# A nanobody against a stress-response A/B barrel protein

The target, a stress-response A/B barrel domain-containing protein from Actinomycetospora, offers a site made of nonpolar side chains, exposed backbone and scattered charges. A binder must cover the nonpolar surface while replacing the hydrogen bonds that the backbone would otherwise make with water. All structures and binding effects described here are computed rather than measured, and may be mistaken.

Target sequence: MAVTHVVTFSWVEGTSAATVEGILANLQEWIDRKEGLEGLTAWQAGPDLGVNEGNASFAVSASFTDRDAYLRYRDHPEHKKIIAEQIAPLIAARSAVQFEH

Starting nanobody: QVQLVESGGGPVEAGGSLRLSCAASGRNADKYNFAWFRQAPGKEREFLSVLLASGIVLSIADSVKGRFTMSRDPAKITVYLQMNGLKPEDTAVYYCAAREPIGDLPDIVGEINFDWGQGTQVTVSS

Predicted structure:
């Protein structure tokens, strides 16, 4: 069963657009290397468009061939490093879901 | 959870410097990540910078980049904000905030709270 992971973040107020762009670039560079990411079939991320009130600030959507591919992505050392050093210190809220399709 | 006490605020002339301190107490305070915020009269609280327990400084607000520097004492329970080239628009209450490093992001649901200090006033005059 294919799996899709969707996560949203809201940044602490005052986090600069340049900082968010840097985080996105680091995530994209990691994804583009494709090392240890077997079964990753789609990946996209970006800031909210700002057209609806009450939205989160940023989202990642990623799709996988199966649950094990998602778990390899989740537990990937570079992913954990970016989270611990760049994302987690700057988030005010998080929400996520993974579903089969 | 930690208790945070800011100090070092006060009046200063434009172009001057101040060094703010934030003393943390409580279990595992040396393991916490620290942040500085400020709130000017009539404005929303502004994030300035975060210092990780590892010693890495992440993100510094464009408004203070090149002028403000964040550091931490060797015992890791006192955090400093060195403010140089102060301007009248830097007048605000400055808050120290802290929280434990997030060990596993999937365990976090909803809003994420900081422990907050009570703030220290900085007033920059012309």
């Amino acid at each position: 069963m294919a799996v899709t992971h969707v996560v949203t973040f809201s940044w602490v107020e005052g986090t600069s657009a340049a900082t968010v762009e840097g985080i996105l670039a680091n995530l994209q560079e990691w994804i583009d290397r494709k090392e240890g990411l077997e079964g990753l079939t789609a990946w996209q991320a970006g800031p909210d468009l700002g057209v609806n009130e009450g939205n989160a600030s940023f989202a990642v959507s990623a799709s996988f061939t199966d649950r094990d591919a998602y778990l390899r992505y989740r537990d990937h050392p570079e992913h954990k490093k970016i989270i611990a050093e760049q994302i987690a210190p700057l988030i005010a809220a998080r929400s996520a879901v993974q579903f089969e399709h | 959870q930690v208790q945070l006490v800011e100090s070092g605020g006060g009046p200063v002339e434009a172009g001057g410097s101040l060094r703010l301190s934030c003393a943390a107490s409580g279990r595992n305070a040396d393991k916490y990540n620290f942040a500085w915020f400020r709130q000017a009269p009539g404005k929303e609280r502004e994030f300035l910078s975060v210092l990780l327990a590892s010693g890495i400084v992440l993100s510094i607000a464009d408004s203070v980049k090149g002028r403000f520097t964040m550091s931490r004492d060797p015992a890791k329970i006192t955090v400093y904000l060195q403010m140089n080239g102060l301007k009248p628009e830097d007048t605000a209450v400055y808050y120290c905030a802290a929280r434990e490093p997030i060990g596993d992001l999937p365990d976090i649901v909803g809003e994420i709270n900081f422990d907050w200090g009570q703030g220290t006033q900085v007033t920059v005059s012309s």

Numbering runs sequentially along each chain, not by an antibody scheme. At the outset, the binder's CDR3 lies along target residues Ala88 to Arg94, its CDR2 meets target Glu85 and Pro89, and its framework Phe47 rests on target Val12, Gly14 and Leu90. This design is the first lead, and each mutant is built on and compared with the current lead.

## p.Ile108Leu

The mutation p.Ile108Leu is predicted to do little to binding. Either isomer at this CDR3 position hydrogen-bonds through its backbone to target Arg94, an interaction that need not depend on side-chain branching. The lead is unchanged.

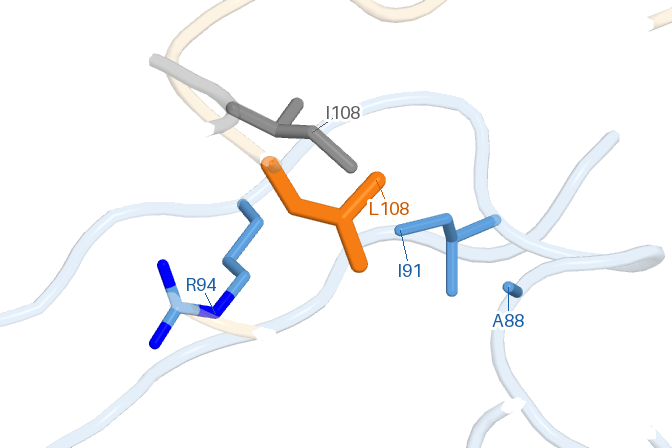
Close-up of p.Ile108Leu beside target Ala88, Ile91 and Arg94, with the old side chain gray, the new one orange and target residues blue. Throughout, dashed lines are the polar contacts of just the one model drawn; only those that persist from model to model count as bonds in the text.

## p.Leu58Asn + p.Leu105Ile + p.Glu111Asp

In a word, the forecast for this mutant is worse. In the current lead, CDR2 Leu58 touches target Glu85, CDR3 Leu105 nestles against target Phe9, Ile83 and Arg94, and Glu111 only grazes the site. The mutant cannot be placed reliably. Disturbed leucine packing is a possible cause, but the mutations cannot be separated.

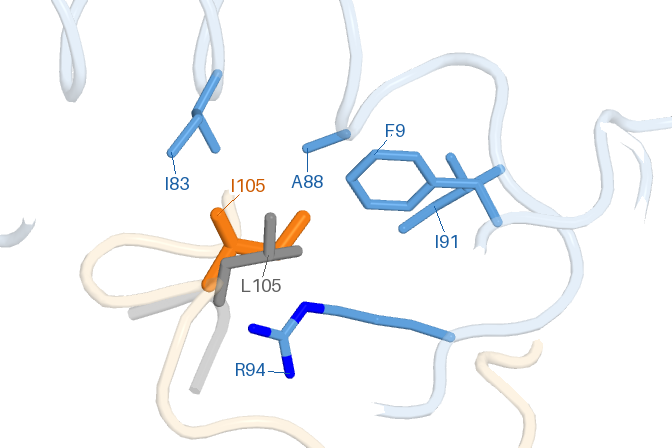
Close-up of p.Leu105Ile among target Phe9, Ile83, Ala88, Ile91 and Arg94.

## p.Leu52Val + p.Arg99Asp + p.Ile108Val

The interface after these mutations is plausibly less stable, and no dependable complex emerges. CDR3 Arg99 normally hydrogen-bonds to the backbone of target Ala88, Pro89 and Ile91. Aspartate is shorter and cannot donate to carbonyls, which may explain the decline, although binder Leu52, against target Glu85 and Pro89, and Ile108 also shrink.

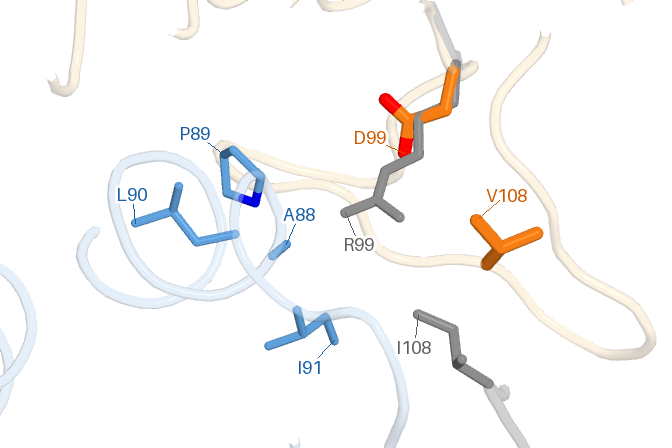
p.Arg99Asp and p.Ile108Val, laid onto the earlier design's pose, beside target Ala88 to Ile91.

## p.Glu111Asp

On its own, p.Glu111Asp has no clear predicted effect and is not kept. Both acids merely brush target Ala92 and Ala93, so shortening the side chain forfeits little. This points toward the leucine mutations as the trouble in the earlier combination.

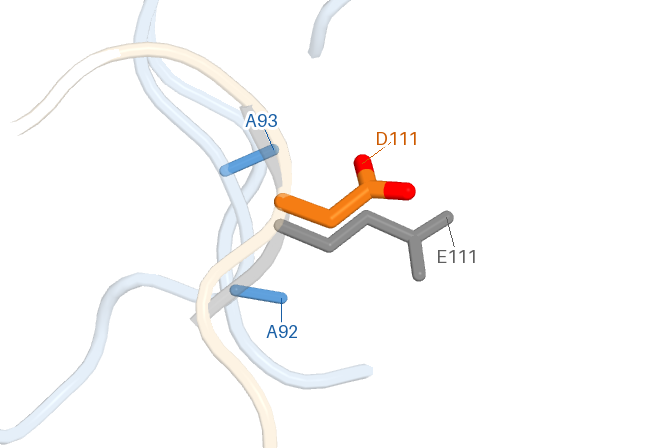
Close-up of p.Glu111Asp near target Ala92 and Ala93.

## p.Gly103Glu

The computed verdict on p.Gly103Glu is better, and it becomes the current lead. Neither residue at this CDR3 position holds a steady contact, so direct interactions do not explain the gain. Binder Pro106 acquires a backbone hydrogen bond to target Arg94, while binder Arg99 lets go of target Pro89 and binder Leu105 of target Phe9. Replacing a flexible glycine may bias the loop's shape.

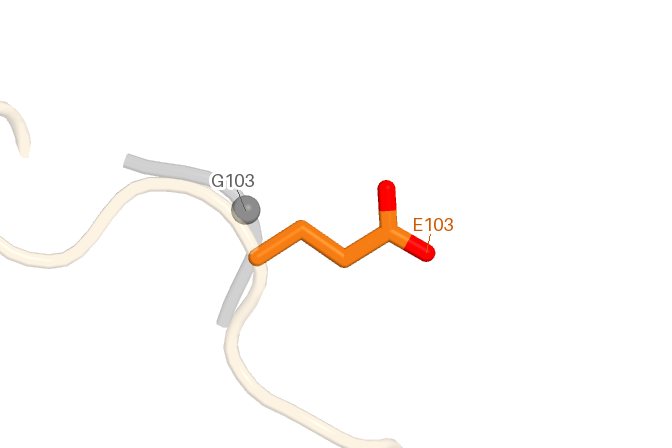
Close-up of p.Gly103Glu, with no target residue near enough to draw.

## p.Pro106Glu

With p.Pro106Glu, the modelled interface is about as stable as before. The glutamate preserves the backbone hydrogen bond to target Arg94 and lies against target Arg74, but forms no salt bridge despite the opposite charges. Proline stays in the lead.

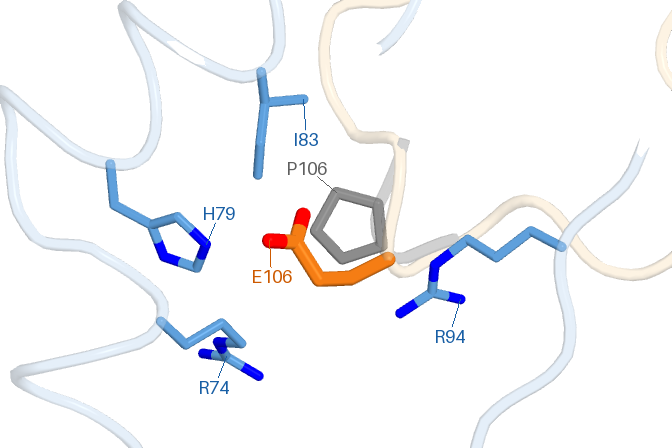
Close-up of p.Pro106Glu near target Arg74, His79, Ile83 and Arg94.

## p.Ile102Asn + p.Leu105Ser + p.Ile112Pro

This mutant is predicted to reduce binding sharply, and its placement is unresolved. Binder Ile102 and Leu105 normally cover target Ala88, with the leucine also reaching target Ile83 and Ile91, surfaces that small polar residues suit poorly. Binder Ile112 pairs backbone to backbone with target Ala92, and proline lacks an amide hydrogen to offer. Any of these changes could contribute.

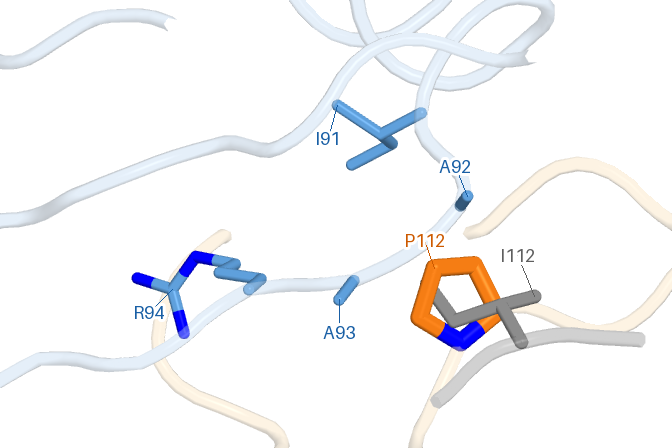
Close-up of p.Ile112Pro beside target Ile91 to Arg94.

## p.Leu105Gln + p.Val109Glu + p.Gly110Lys

The prediction here is much worse, with no trustworthy binding geometry. Glutamine brings a polar amide to the nonpolar seat of binder Leu105. Lysine adds bulk and positive charge where binder Gly110 pairs with the backbone of target Arg94, a residue that binder Val109 hardly reaches. Their separate costs are unknown.

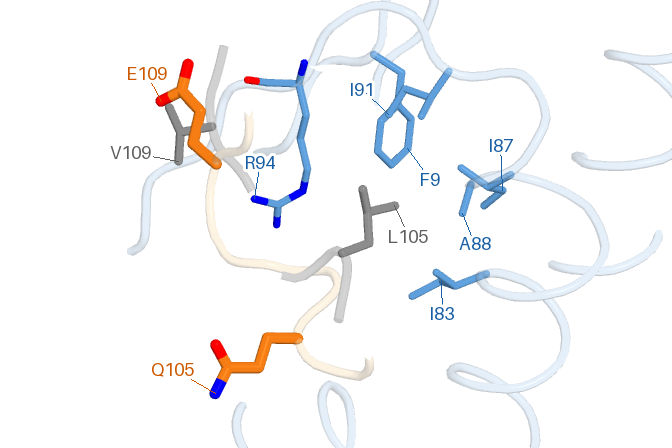
p.Leu105Gln and p.Val109Glu, laid onto the earlier design's pose, near target Phe9, Ile83, Ile91 and Arg94.

## p.Leu105Phe + p.Gly110Ser + p.Ile112Arg

These mutations leave an interface expected to be far less stable, and the model settles on no arrangement. Phenylalanine keeps binder position 105 nonpolar but may be too bulky. Serine alters the backbone-pairing glycine, and arginine places charge where binder Ile112 covers target Ile91 and Ala92.

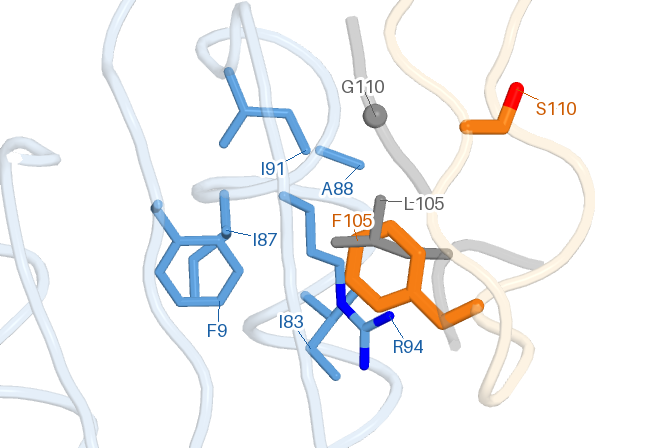
Close-up of p.Leu105Phe and p.Gly110Ser near target Phe9, Ile83, Ile91 and Arg94.

## p.Pro106Ala + p.Gly110Ser + p.Ile112Val

Predicted binding hardly moves with this set, so the lead stands. Binder positions 106, 108 and 110 lose their hydrogen bonds to target Arg94, but binder Leu105 gains one and returns to target Phe9, perhaps in compensation. Valine packs less than isoleucine yet still pairs with target Ala92. Serine at 110 is thus tolerable in this company.

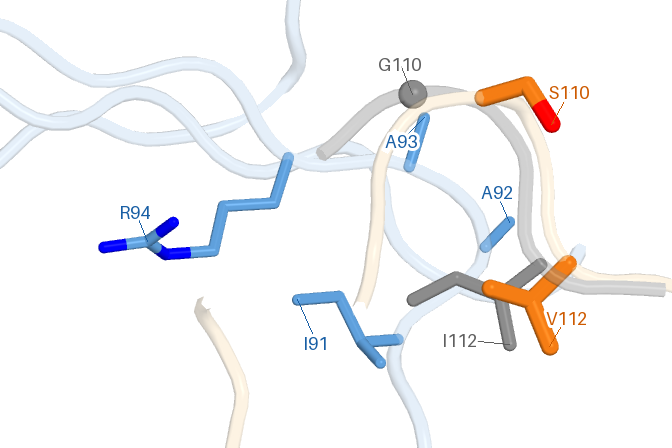
Close-up of p.Ile112Val and p.Gly110Ser along target Ile91 to Arg94.

## p.Val50Arg + p.Leu58Asn + p.Leu105Gln

The computed outcome is far worse, and no credible pose remains. In the current lead, CDR2 Val50 skims target Leu90, Leu58 rests on target Pro89, and CDR3 Leu105 sits by target Ile83 and Ile91. Every replacement is polar or charged, so burying them would probably cost hydration with little return.

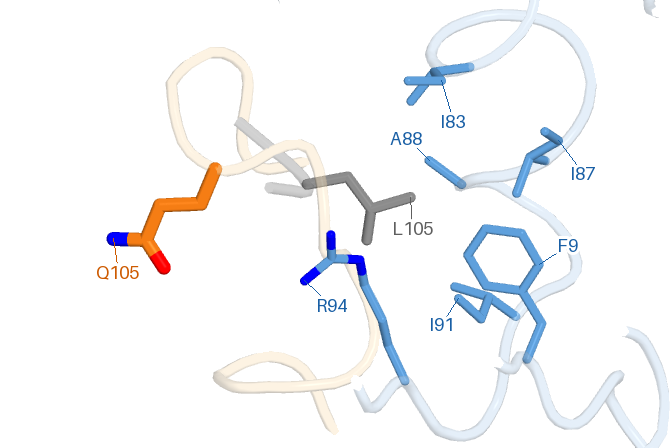
p.Leu105Gln, laid onto the earlier design's pose, among target Phe9, Ile83, Ile87 and Ile91.

## p.Leu52Thr + p.Ile56Lys + p.Glu111Arg

The modelled interface is more stable with these mutations, and all are carried forward. CDR2 Thr52 keeps the contact with target Pro89, while binder Lys56 and Arg111, like their predecessors, make little or no contact. Elsewhere, binder Asn33 now meets target Pro89, Phe47 meets target Thr15, and Val50 meets target Leu90. The smaller threonine may allow closer seating, but no single mutation can be credited.

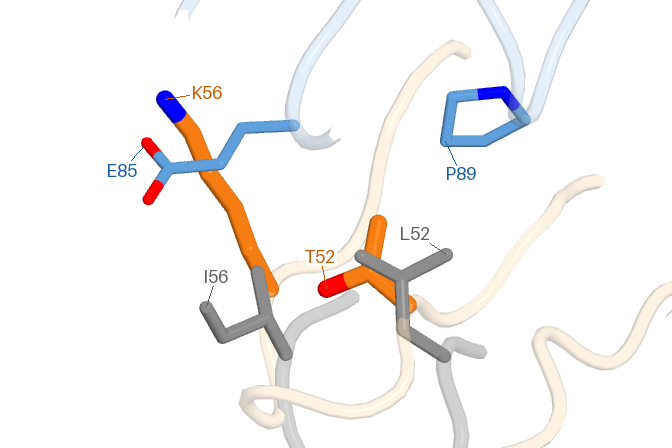
Close-up of p.Leu52Thr and p.Ile56Lys near target Glu85 and Pro89.

## p.Thr52Leu + p.Glu103Gly + p.Arg111Glu

This mutant is predicted to bind less well. It restores starting residues, leaving Lys56 as the only change. Binder Leu52 regains target Glu85, but binder Asn33 leaves target Pro89; positions 103 and 111 stay peripheral. Lysine alone evidently does not sustain the accumulated gains.

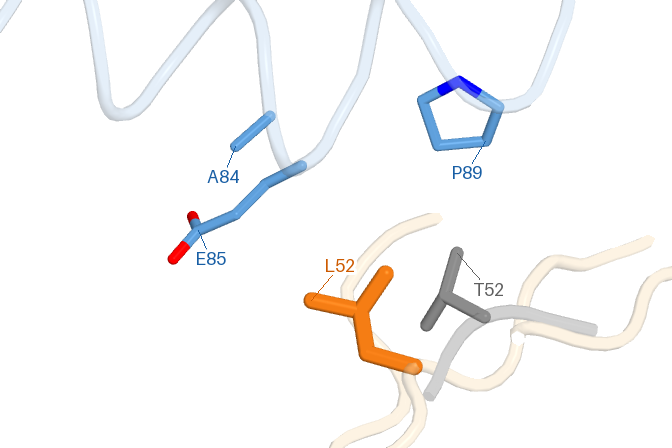
Close-up of p.Thr52Leu near target Ala84, Glu85 and Pro89.

## p.Asn33Asp

For p.Asn33Asp, the prediction is worse. Both CDR1 residues lie against target Pro89, so the contacts do not account for the difference. The likely cause is charge: a carboxylate is costlier to desolvate than an amide, and a proline ring offers no compensation.

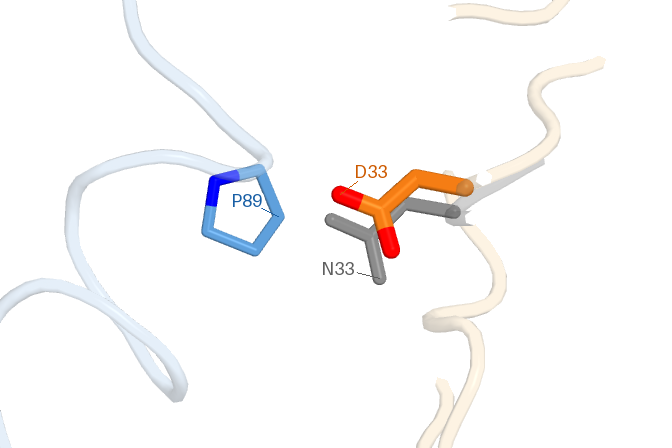
Close-up of p.Asn33Asp beside target Pro89.

## p.Pro106Gly

After p.Pro106Gly, the interface is plausibly as stable as before, and the lead is retained. Glycine gives up the proline's contact with target Arg74, while binder Leu58 picks up target Gln86. As with glutamate and alanine here, the ring appears dispensable.

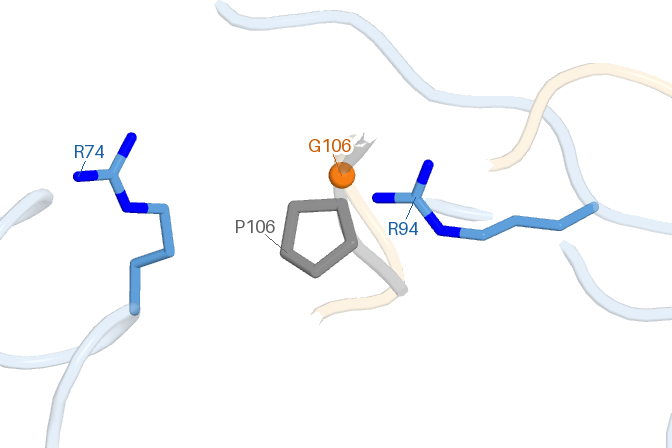
Close-up of p.Pro106Gly near target Arg74 and Arg94.

## p.Ile112Phe

The mutation p.Ile112Phe leaves predicted binding much the same and is not adopted. The ring extends packing from target Ile91 and Ala92 to Ala93 and Arg94, and the backbone pairing survives, though binder Asn33 slips off target Pro89. Broader contact need not mean a better design.

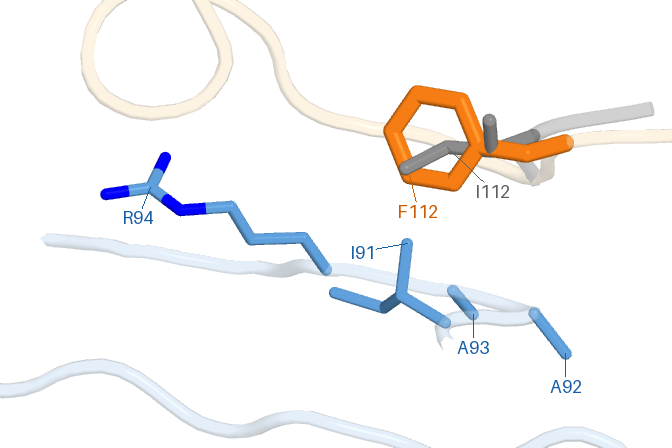
Close-up of p.Ile112Phe along target Ile91 to Arg94.

## p.Pro106Glu + p.Ile112Met + p.Asn113Glu

In a word, this mutant is computed to be better, and it takes over as the current lead. Binder Glu106 touches target Arg74 but approaches the like-charged target Asp75. Binder Met112 keeps only the backbone pairing with target Ala92, and position 113 remains out of contact. The benefit may be indirect: binder Leu105 adds target Ile87, Leu58 adds target Gln86, and Ser59 gains a backbone hydrogen bond to target Thr19. Since p.Pro106Glu was neutral in an earlier lead, it is unlikely to explain the gain alone.

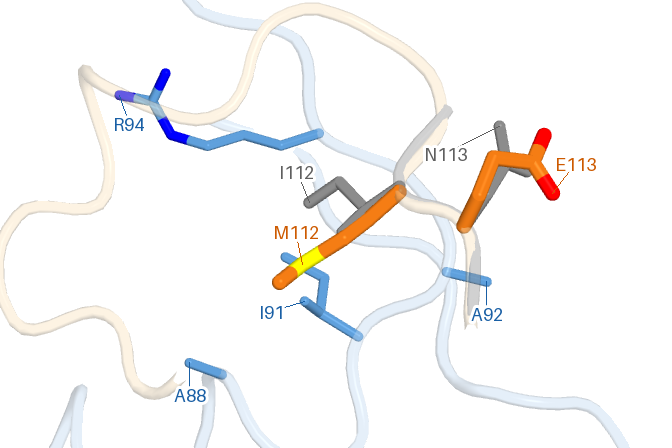
Close-up of p.Ile112Met and p.Asn113Glu near target Ala88, Ile91, Ala92 and Arg94.

## p.Leu105Ile + p.Ile108Leu + p.Gly110Ala

These mutations yield a modelled interface that is less stable. Binder Ile105 retains target Ile83 and Arg94 but loses target Phe9 and Ile87. All the mutated positions lose their backbone hydrogen bonds to target Arg94, and binder Met112 unpairs from target Ala92. Chemically conservative changes seem, together, to pull CDR3 off the strand.

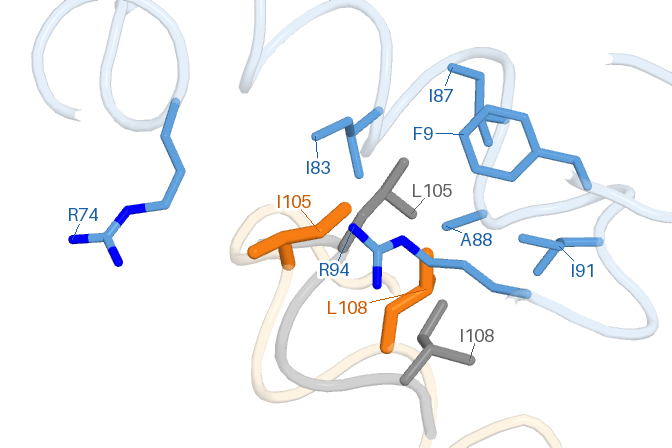
Close-up of p.Leu105Ile and p.Ile108Leu near target Phe9, Ile83, Ile87, Ile91 and Arg94.

## p.Leu58Arg + p.Ser59Phe + p.Ile102Met

This mutant is predicted to weaken binding greatly. Binder Arg58 trades packing on target Gln86, Pro89 and Leu90 for contact with target Glu85, including a hydrogen bond to its backbone. Binder Phe59 reaches target Ile23 and Leu90 but forfeits the serine's hydrogen bonds to target Ser16 and Thr19, while position 102 stays marginal. Binder Asn33, Phe47 and Val50 also lose contacts, suggesting that the larger side chains displace this face.

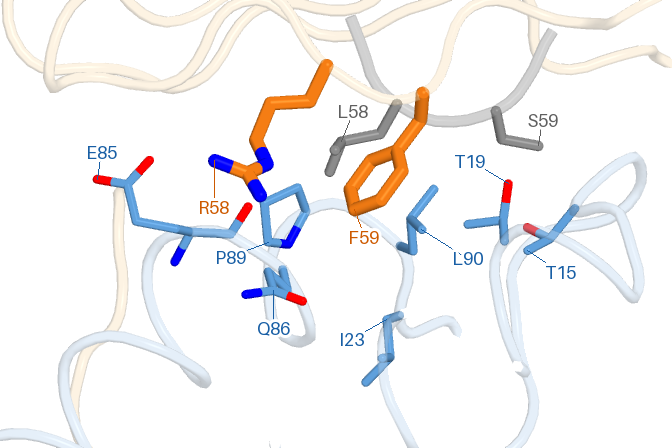
Close-up of p.Ser59Phe and p.Leu58Arg near target Thr19, Ile23, Glu85, Pro89 and Leu90.

## The resulting design

The best design overall carries p.Leu52Thr + p.Ile56Lys + p.Gly103Glu + p.Pro106Glu + p.Glu111Arg + p.Ile112Met + p.Asn113Glu. It is predicted to be far better than the start, with moderate confidence in its interface.

Final nanobody: QVQLVESGGGPVEAGGSLRLSCAASGRNADKYNFAWFRQAPGKEREFLSVLTASGKVLSIADSVKGRFTMSRDPAKITVYLQMNGLKPEDTAVYYCAAREPIEDLEDIVGRMEFDWGQGTQVTVSS

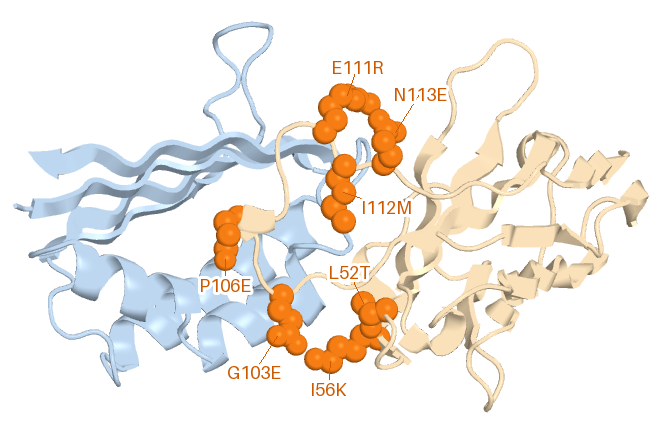
The whole final complex, with the target pale blue, the binder pale orange and side chains that differ from the start as orange spheres.

## What this target asks of a binder

The predictions favor a CDR3 that pairs with the backbone of target Ala92 and Arg94, using glycine at binder position 110 and a nonpolar residue other than proline at 112. They favor leucine at 105, against target Phe9, Ile83 and Ile87, and arginine at 99 to bond with the backbone of target Ala88 and Ile91. Every mutant altering Leu105 or Arg99 fares worse, though neither is changed alone.

Around target Pro89 and Leu90, the preferred binder residues are uncharged: Asn33, Val50, Thr52 and Leu58. Small, polar Ser59 suits target Ser16 and Thr19, while aromatic Phe37, Phe47 and Phe114 cover target Val12.

Charge seems best placed at the rim, where the final model pairs binder Lys56 with target Glu85 and binder Asp104 with target Lys80; binder positions 106 and 111 accept varied side chains. The predictions argue against charged or polar groups on the nonpolar patches, extra bulk at binder positions 58 and 59, and combinations that peel CDR3 away from the target's strand.